Designing a minibinder against barrier-to-autointegration factor 1

The target is barrier-to-autointegration factor 1 from Bdelloidea: MSSSTTQKFREFMAEPIGDKSIRDVPGIGDVLGTKLSEAGYERAYTLFGKYLLCDKDVEQFQDWIQTQCGANSHQAKSAAQAFADWAEAFI

The starting binder is: SLAALAKKSLKILLKVADKILDKAEREGKTKKEINEDLIKLVAEGYEFMERESGGKMPSSLILKVIEKVIDAALKRMRRMQ

Predicted complex (target, then binder):
Amino acid sequence: MSSSTTQKFREFMAEPIGDKSIRDVPGIGDVLGTKLSEAGYERAYTLFGKYLLCDKDVEQFQDWIQTQCGANSHQAKSAAQAFADWAEAFI
Amino acid sequence: SLAALAKKSLKILLKVADKILDKAEREGKTKKEINEDLIKLVAEGYEFMERESGGKMPSSLILKVIEKVIDAALKRMRRMQ
Repeated sequence: MSSSTTQKFREFMAEPIGDKSIRDVPGIGDVLGTKLSEAGYERAYTLFGKYLLCDKDVEQFQDWIQTQCGANSHQAKSAAQAFADWAEAFI
Repeated sequence: SLAALAKKSLKILLKVADKILDKAEREGKTKKEINEDLIKLVAEGYEFMERESGGKMPSSLILKVIEKVIDAALKRMRRMQ
């Protein structure tokens, strides 16, 4: 079973982003979520805005989030892929 | 209608993005500083559309408007280099 089929990923993809917390984004738990919130990324949609500013480039977003909050490559990939898949399905 | 509100919001947010970029040119802001300002615009624009629609605008429509604003800002930023 791949990381894209985890329960958190399935829940994120099941509905619009809405006002979801940063901690609802796949790959982002309490530790990373706290660091991102302190940097001004309180909501999933704010972090999605960063993905848009990365020109929807998954690798650029992955590099940024690893530097910004210390995400490992797996966590960074999970968040980036969730946003890319969400954007493709919903916008 | 929600579509009319989205069109109005797009015009407003494009003007705000242009003002952010105008200020950035005057002050010699870095790409990082500009991106920080545009992230604030993302949050404010989302909240504006949510508030103006009484919570009825779906996030997919809100984020489509924001995508258009960000795409336009990125295009201008490439010309500013």

Every structure and outcome here is a computer prediction, and none has been tested in the laboratory.

1. What do L38->N, L63->F and D71->F do to the starting design, our first parent? Binder L38 rests on target L53, L63 on target I17, F48 and W86, and D71 lies near the like-charged target D55. The mutant scores far below the parent and has no reliable predicted placement. Lost hydrophobic contact or crowding by the new rings could be responsible, but the mutations cannot be judged separately.

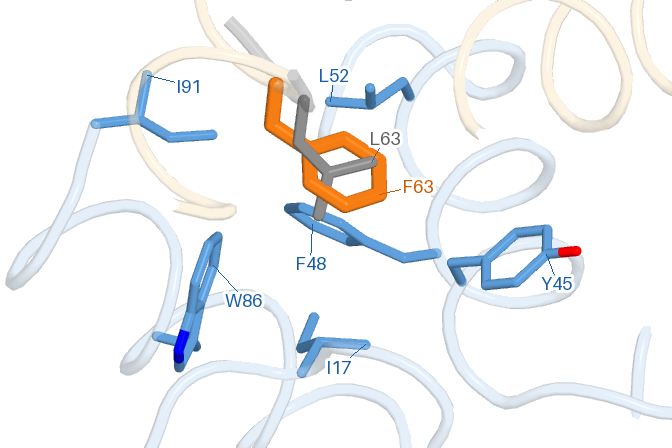
L63->F among target I17, Y45, F48, L52, W86 and I91, with the old side chain gray, the new one orange and target residues blue. Throughout, dashed lines are the polar contacts of just the one model drawn; the discussion ignores those that don't recur across predictions.

2. How does the binder respond to L63->V, E67->Q and I70->V, all in helix 3? L63 meets target I17, F48 and W86, E67 touches target L52 and forms a salt bridge with K56, and I70 covers target L52 and L53. The result is a large predicted loss, with the binding position left uncertain. Shortening hydrophobic side chains while removing a charge may loosen this whole face.

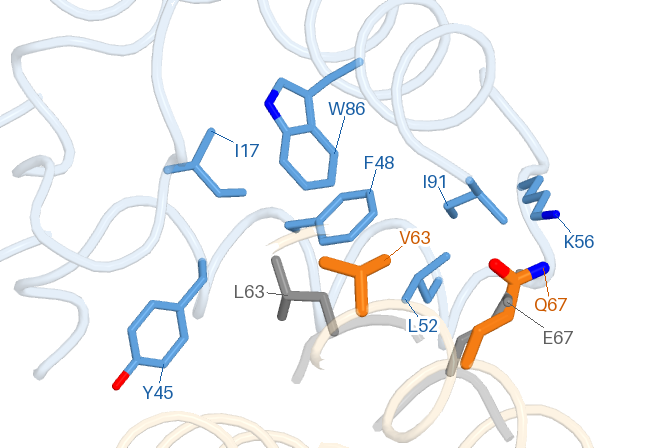
L63->V and E67->Q with target I17, Y45, F48, L52, K56, W86 and I91.

3. What comes of A43->N in helix 2? The binder's alanine only grazes target Y45 and T46. This mutant scores far above the parent and replaces it. N43 lies against target T46 and hydrogen-bonds to it, although binder I39 loses contact with target G49. The amide probably helps by reaching a polar partner that alanine's methyl group cannot engage.

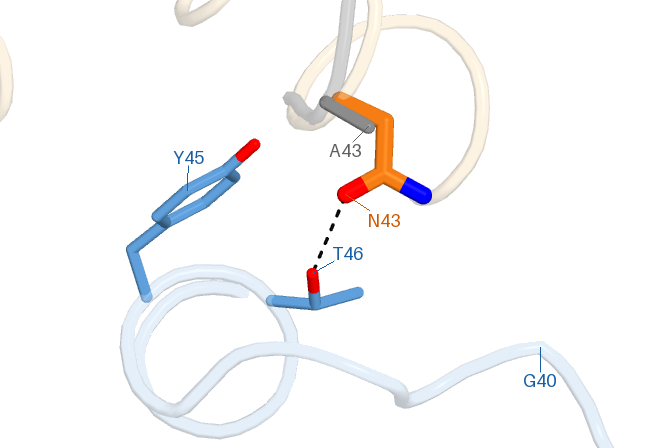
A43->N beside target G40, Y45 and T46.

4. How does D71->L fare on its own? The binder's aspartate sits near target D55, another negative charge. A large predicted loss follows, so D71 stays. Leucine hardly reaches D55, while binder N35 and I39 gain contact with target L53 and G49, respectively. These contacts do not explain the drop, but they show that removing an apparent repulsion need not help.

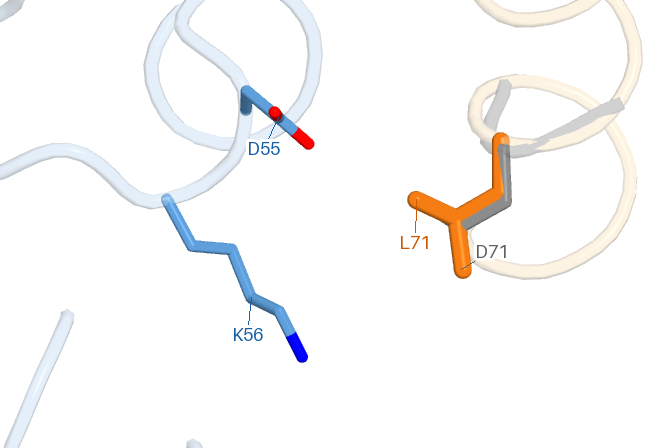
D71->L near target D55 and K56.

5. What happens with S59->M? This serine in binder helix 3 hydrogen-bonds to the backbone of target loop residues I17 and G18. The mutant falls far below the parent. Methionine touches target G18 and W86 but cannot replace the hydroxyl's bonds. Binder Y46 also loses its bond to G18, and L63 its contact with I17, suggesting that the longer side chain disturbs the fit along this loop.

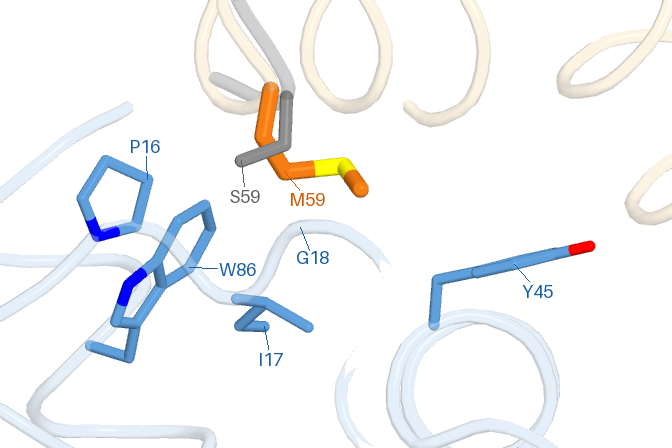
S59->M with target P16, I17, G18, Y45 and W86.

6. What is the effect of E67->Y? The binder's glutamate lies on target L52 and pairs with the positive charge of target K56. The predicted loss is large. Tyrosine touches L52, K56 and I91 of the target, but the salt bridge is gone and binder S60 leaves target F90. Extra ring contact seems a poor substitute for the charge pair.

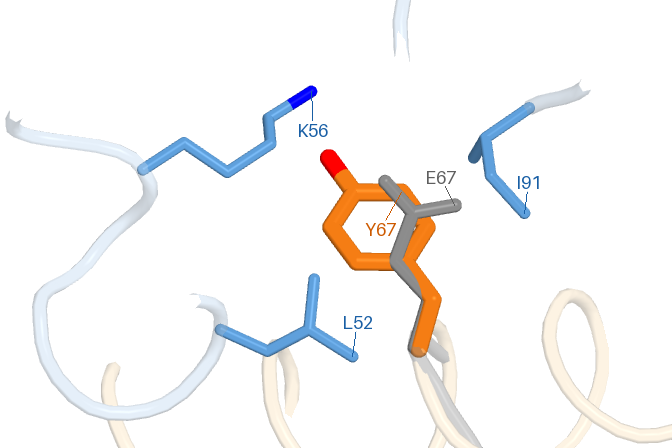
E67->Y beside target L52, K56 and I91.

7. Where does V42->F leave the design? Binder V42 sits against target G49, a helix residue with no side chain. The mutant scores far below the parent, even though phenylalanine reaches target Y45 and T46 as well as G49. Glycine allows helices to approach closely, and a bulky ring may spoil that fit despite touching more residues.

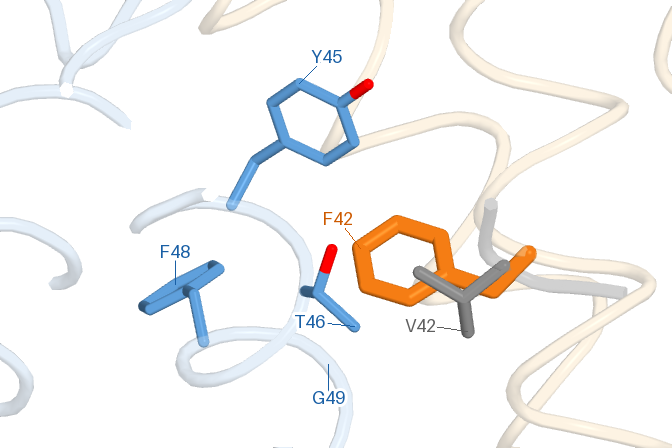
V42->F with target Y45, T46, F48 and G49.

8. How do L38->I, V42->W and S60->Y work out together? In the parent, these binder residues contact target L53, G49 and F90, respectively. The combination brings a large predicted loss, and no dependable bound arrangement emerges. Tryptophan may crowd G49 as phenylalanine seemed to, though either of the other mutations could contribute.

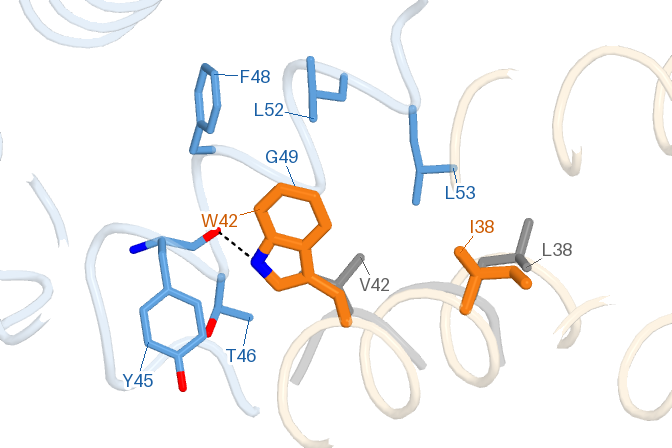
V42->W and L38->I with target Y45, T46, F48, G49, L52 and L53.

9. What follows from L63->P, K64->Y and R78->L? Binder L63 nestles among target I17, Y45, F48 and W86, K64 touches target I91, and R78 forms a salt bridge with target D55. The score is far below the parent's. P63 retains only W86, Y64 skims I91, and L78 has no lasting contact. Despite new contacts elsewhere, binder S59 loses its bonds to the target loop. Proline may distort helix 3, but its share of the loss is unknown.

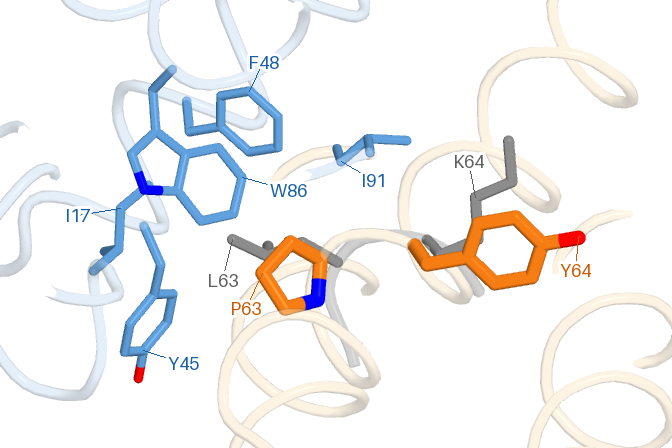
L63->P and K64->Y with target I17, Y45, F48, W86 and I91.

10. What does L38->Y change? The leucine, in binder helix 2, leans on target L53. The mutant scores about level with the parent and is not kept. Tyrosine makes the same contact, so this position apparently has room for a ring but gains nothing from it.

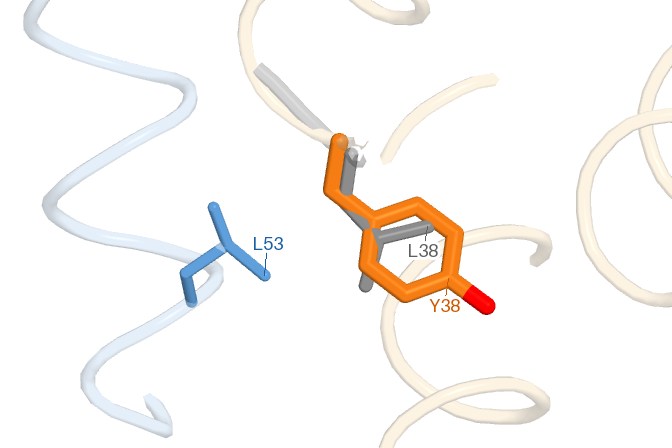
L38->Y next to target L53.

11. What about L38->N, N43->T and Y46->H? Binder L38 touches target L53, N43 hydrogen-bonds to target T46, and Y46 lies against target Y45 while bonding to the G18 backbone. Together they give a large predicted loss. N38 still meets L53, H46 still meets Y45, and binder D71 gains a salt bridge with target K56. However, T43 only brushes the target, and the bonds to T46 and G18 vanish, a plausible cause of the combined drop.

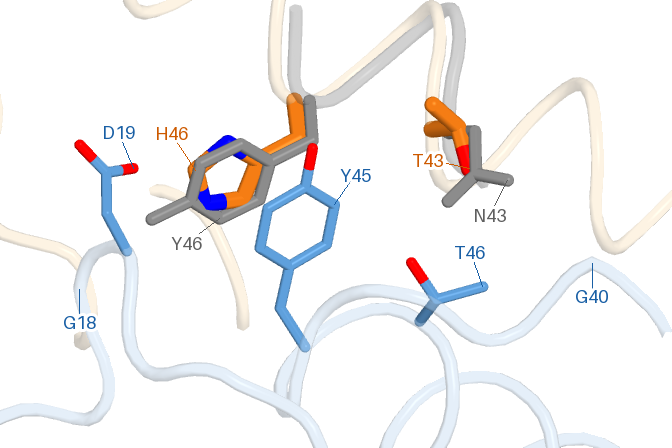
Y46->H and N43->T with target G18, D19, G40, Y45 and T46.

12. How does a mutant carrying N35->S, K75->E and R76->K compare? Binder N35 makes only glancing contact with target K50 and L53, and the other two have no regular partner on the target. It scores above the parent, and all three mutations carry forward. S35 hydrogen-bonds to target K50, while E75 and K76 remain out of contact. Binder I39 regains target G49, and E67 adds target I91. The serine's bond is a likely contributor, though N35->S is never tested alone.

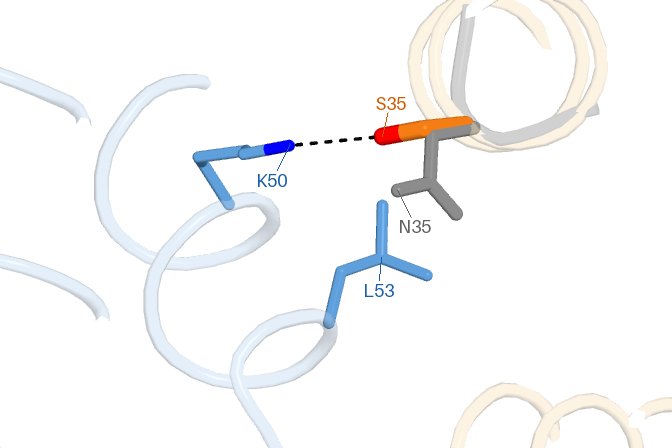
N35->S near target K50 and L53.

13. What does reversing a charge with E47->K do? Binder E47 scarcely touches target Y45. There is essentially no predicted change, and the parent stays. Lysine is just as marginal a neighbor of Y45, so the sign of this charge seems to matter little.

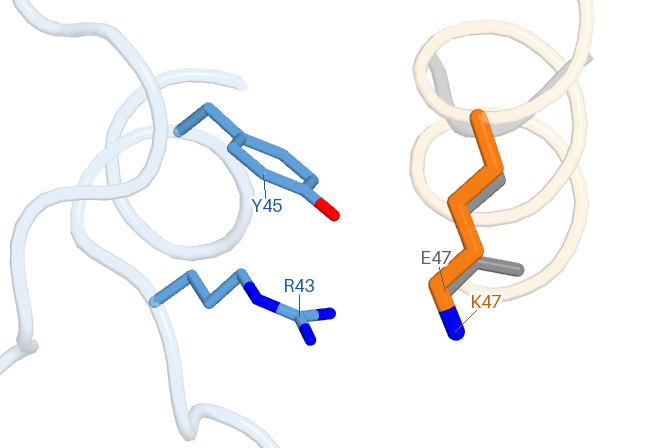
E47->K with target R43 and Y45.

14. And what of K32->E? This lysine in binder helix 2 has no persistent contact with the target. The mutant roughly ties with the parent and is set aside. Glutamate finds no partner either, probably because the position is too far from the target.

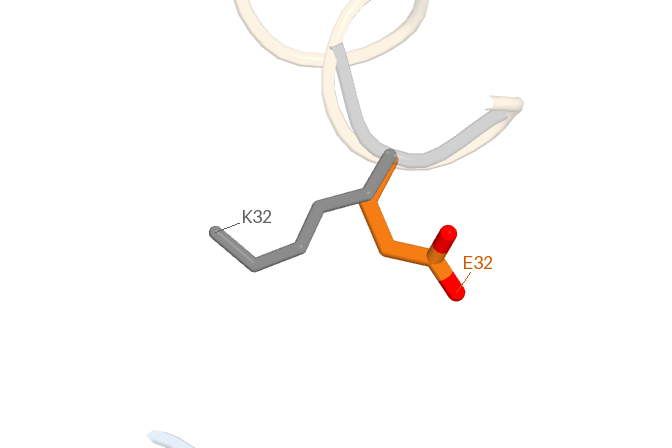
K32->E, with no target residue close enough to draw.

15. How does E50->M turn out? Binder E50 makes no consistent contact with the target. The score hardly moves, so the glutamate remains. Methionine also stays clear of the target, and its hydrophobic side chain presumably has no surface there to cover.

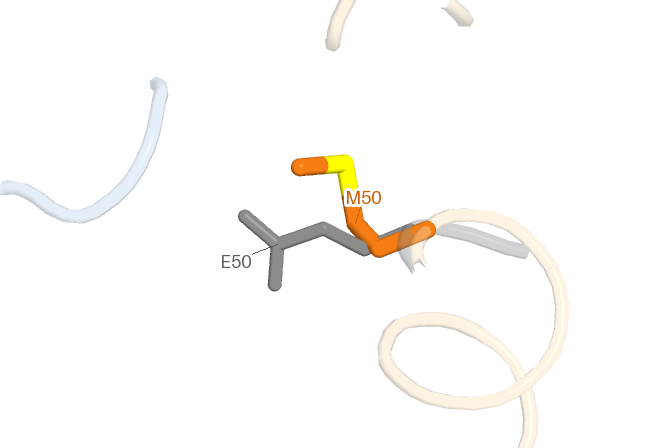
E50->M, with no target residue near enough to show.

16. What results from Y46->V? The binder's tyrosine rests on target Y45 and hydrogen-bonds to the target's G18 backbone. This mutant lands far below the parent. Valine keeps the Y45 contact but loses the bond. Binder V42 slips off target G49, S59 loses its bond to I17, and E67 leaves I91. A new salt bridge from binder E50 to target R43 and added packing on Y45 do not compensate. As with histidine earlier, tyrosine's reach and hydroxyl are probably what is missed.

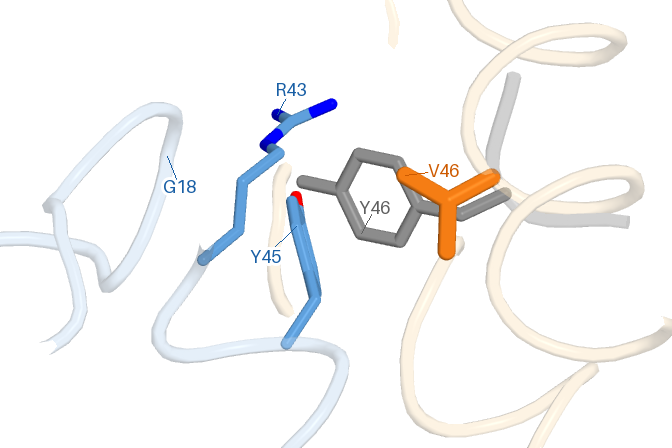
Y46->V with target G18, R43 and Y45.

17. What if A4->K, in helix 1, is combined with K32->E and E50->M? None of these binder positions holds a steady contact with the target. The mutant scores about the same as the parent and is not adopted. The new side chains also stay out of the interface, which likely explains the indifference.

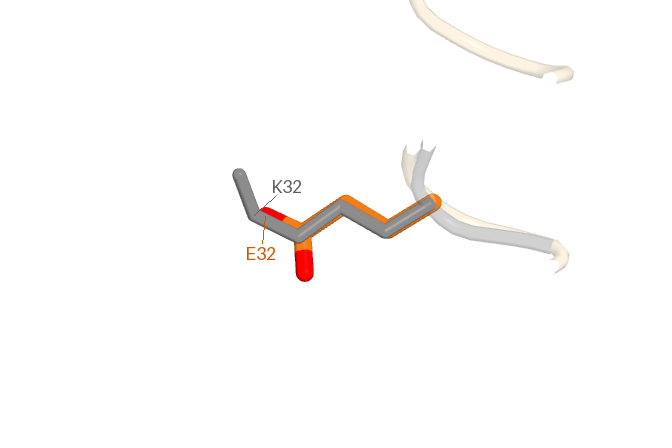
K32->E, with no target residue within drawing range.

18. What is the consequence of L74->N? This leucine in binder helix 3 lies across target L53 and D55. The mutant scores below the parent. Asparagine gives up that packing and hydrogen-bonds to the backbone of target L52, while binder L63 gains target Y45 and D71 pairs with target K56. Covering the hydrophobic L53 appears to be worth more than these additions.

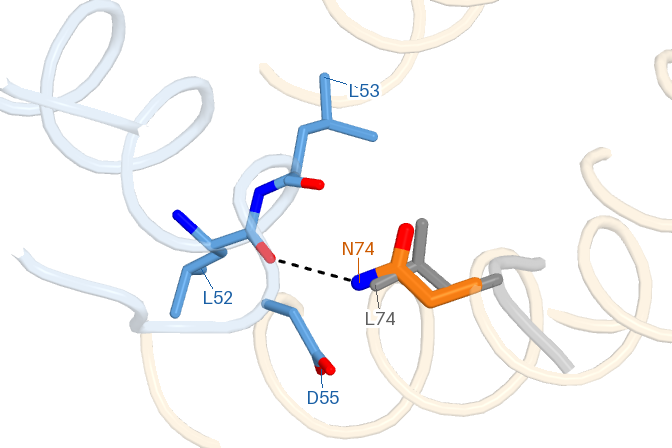
L74->N with target L52, L53 and D55.

The best design overall is the mutant from trial 12, which carries N35->S, A43->N, K75->E and R76->K. It scores far above the starting design, and its interface is predicted with confidence.

Its sequence is: SLAALAKKSLKILLKVADKILDKAEREGKTKKEISEDLIKLVNEGYEFMERESGGKMPSSLILKVIEKVIDAALEKMRRMQ

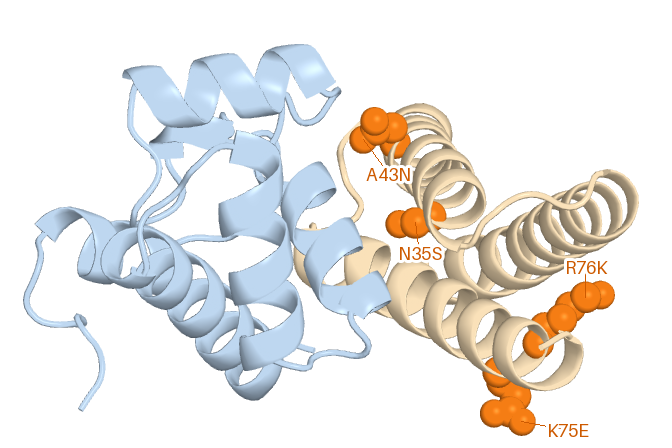
The final complex, with the target pale blue, the binder pale orange and the side chains that differ from the start shown as orange spheres.

The predictions favor a binder that lays hydrophobic side chains from helices 2 and 3 across the target's helical surface. Binder L38, I39, I70 and L74 gather around target L53, with tyrosine tolerated at 38 and leucine preferred to asparagine at 74. The compact V42 suits target G49. L63 covers target I17, F48 and W86, and every mutant replacing it scores far lower, although each carries other mutations too.

Around this packing, the predictions favor well-placed polar groups: tyrosine at binder position 46 and serine at 59 for the target's I17 and G18 loop backbone, asparagine at 43 for target T46, and glutamate at 67 for target K56. Serine at 35, bonding to target K50, may add to these.

They disfavor aromatic bulk at 42, leucine in place of D71, and trading the hydrogen bonds at 46 and 59 or the salt bridge at 67 for packing alone. The mutations tried at binder positions 4, 32, 47 and 50, at or beyond the edge of the interface, make little predicted difference.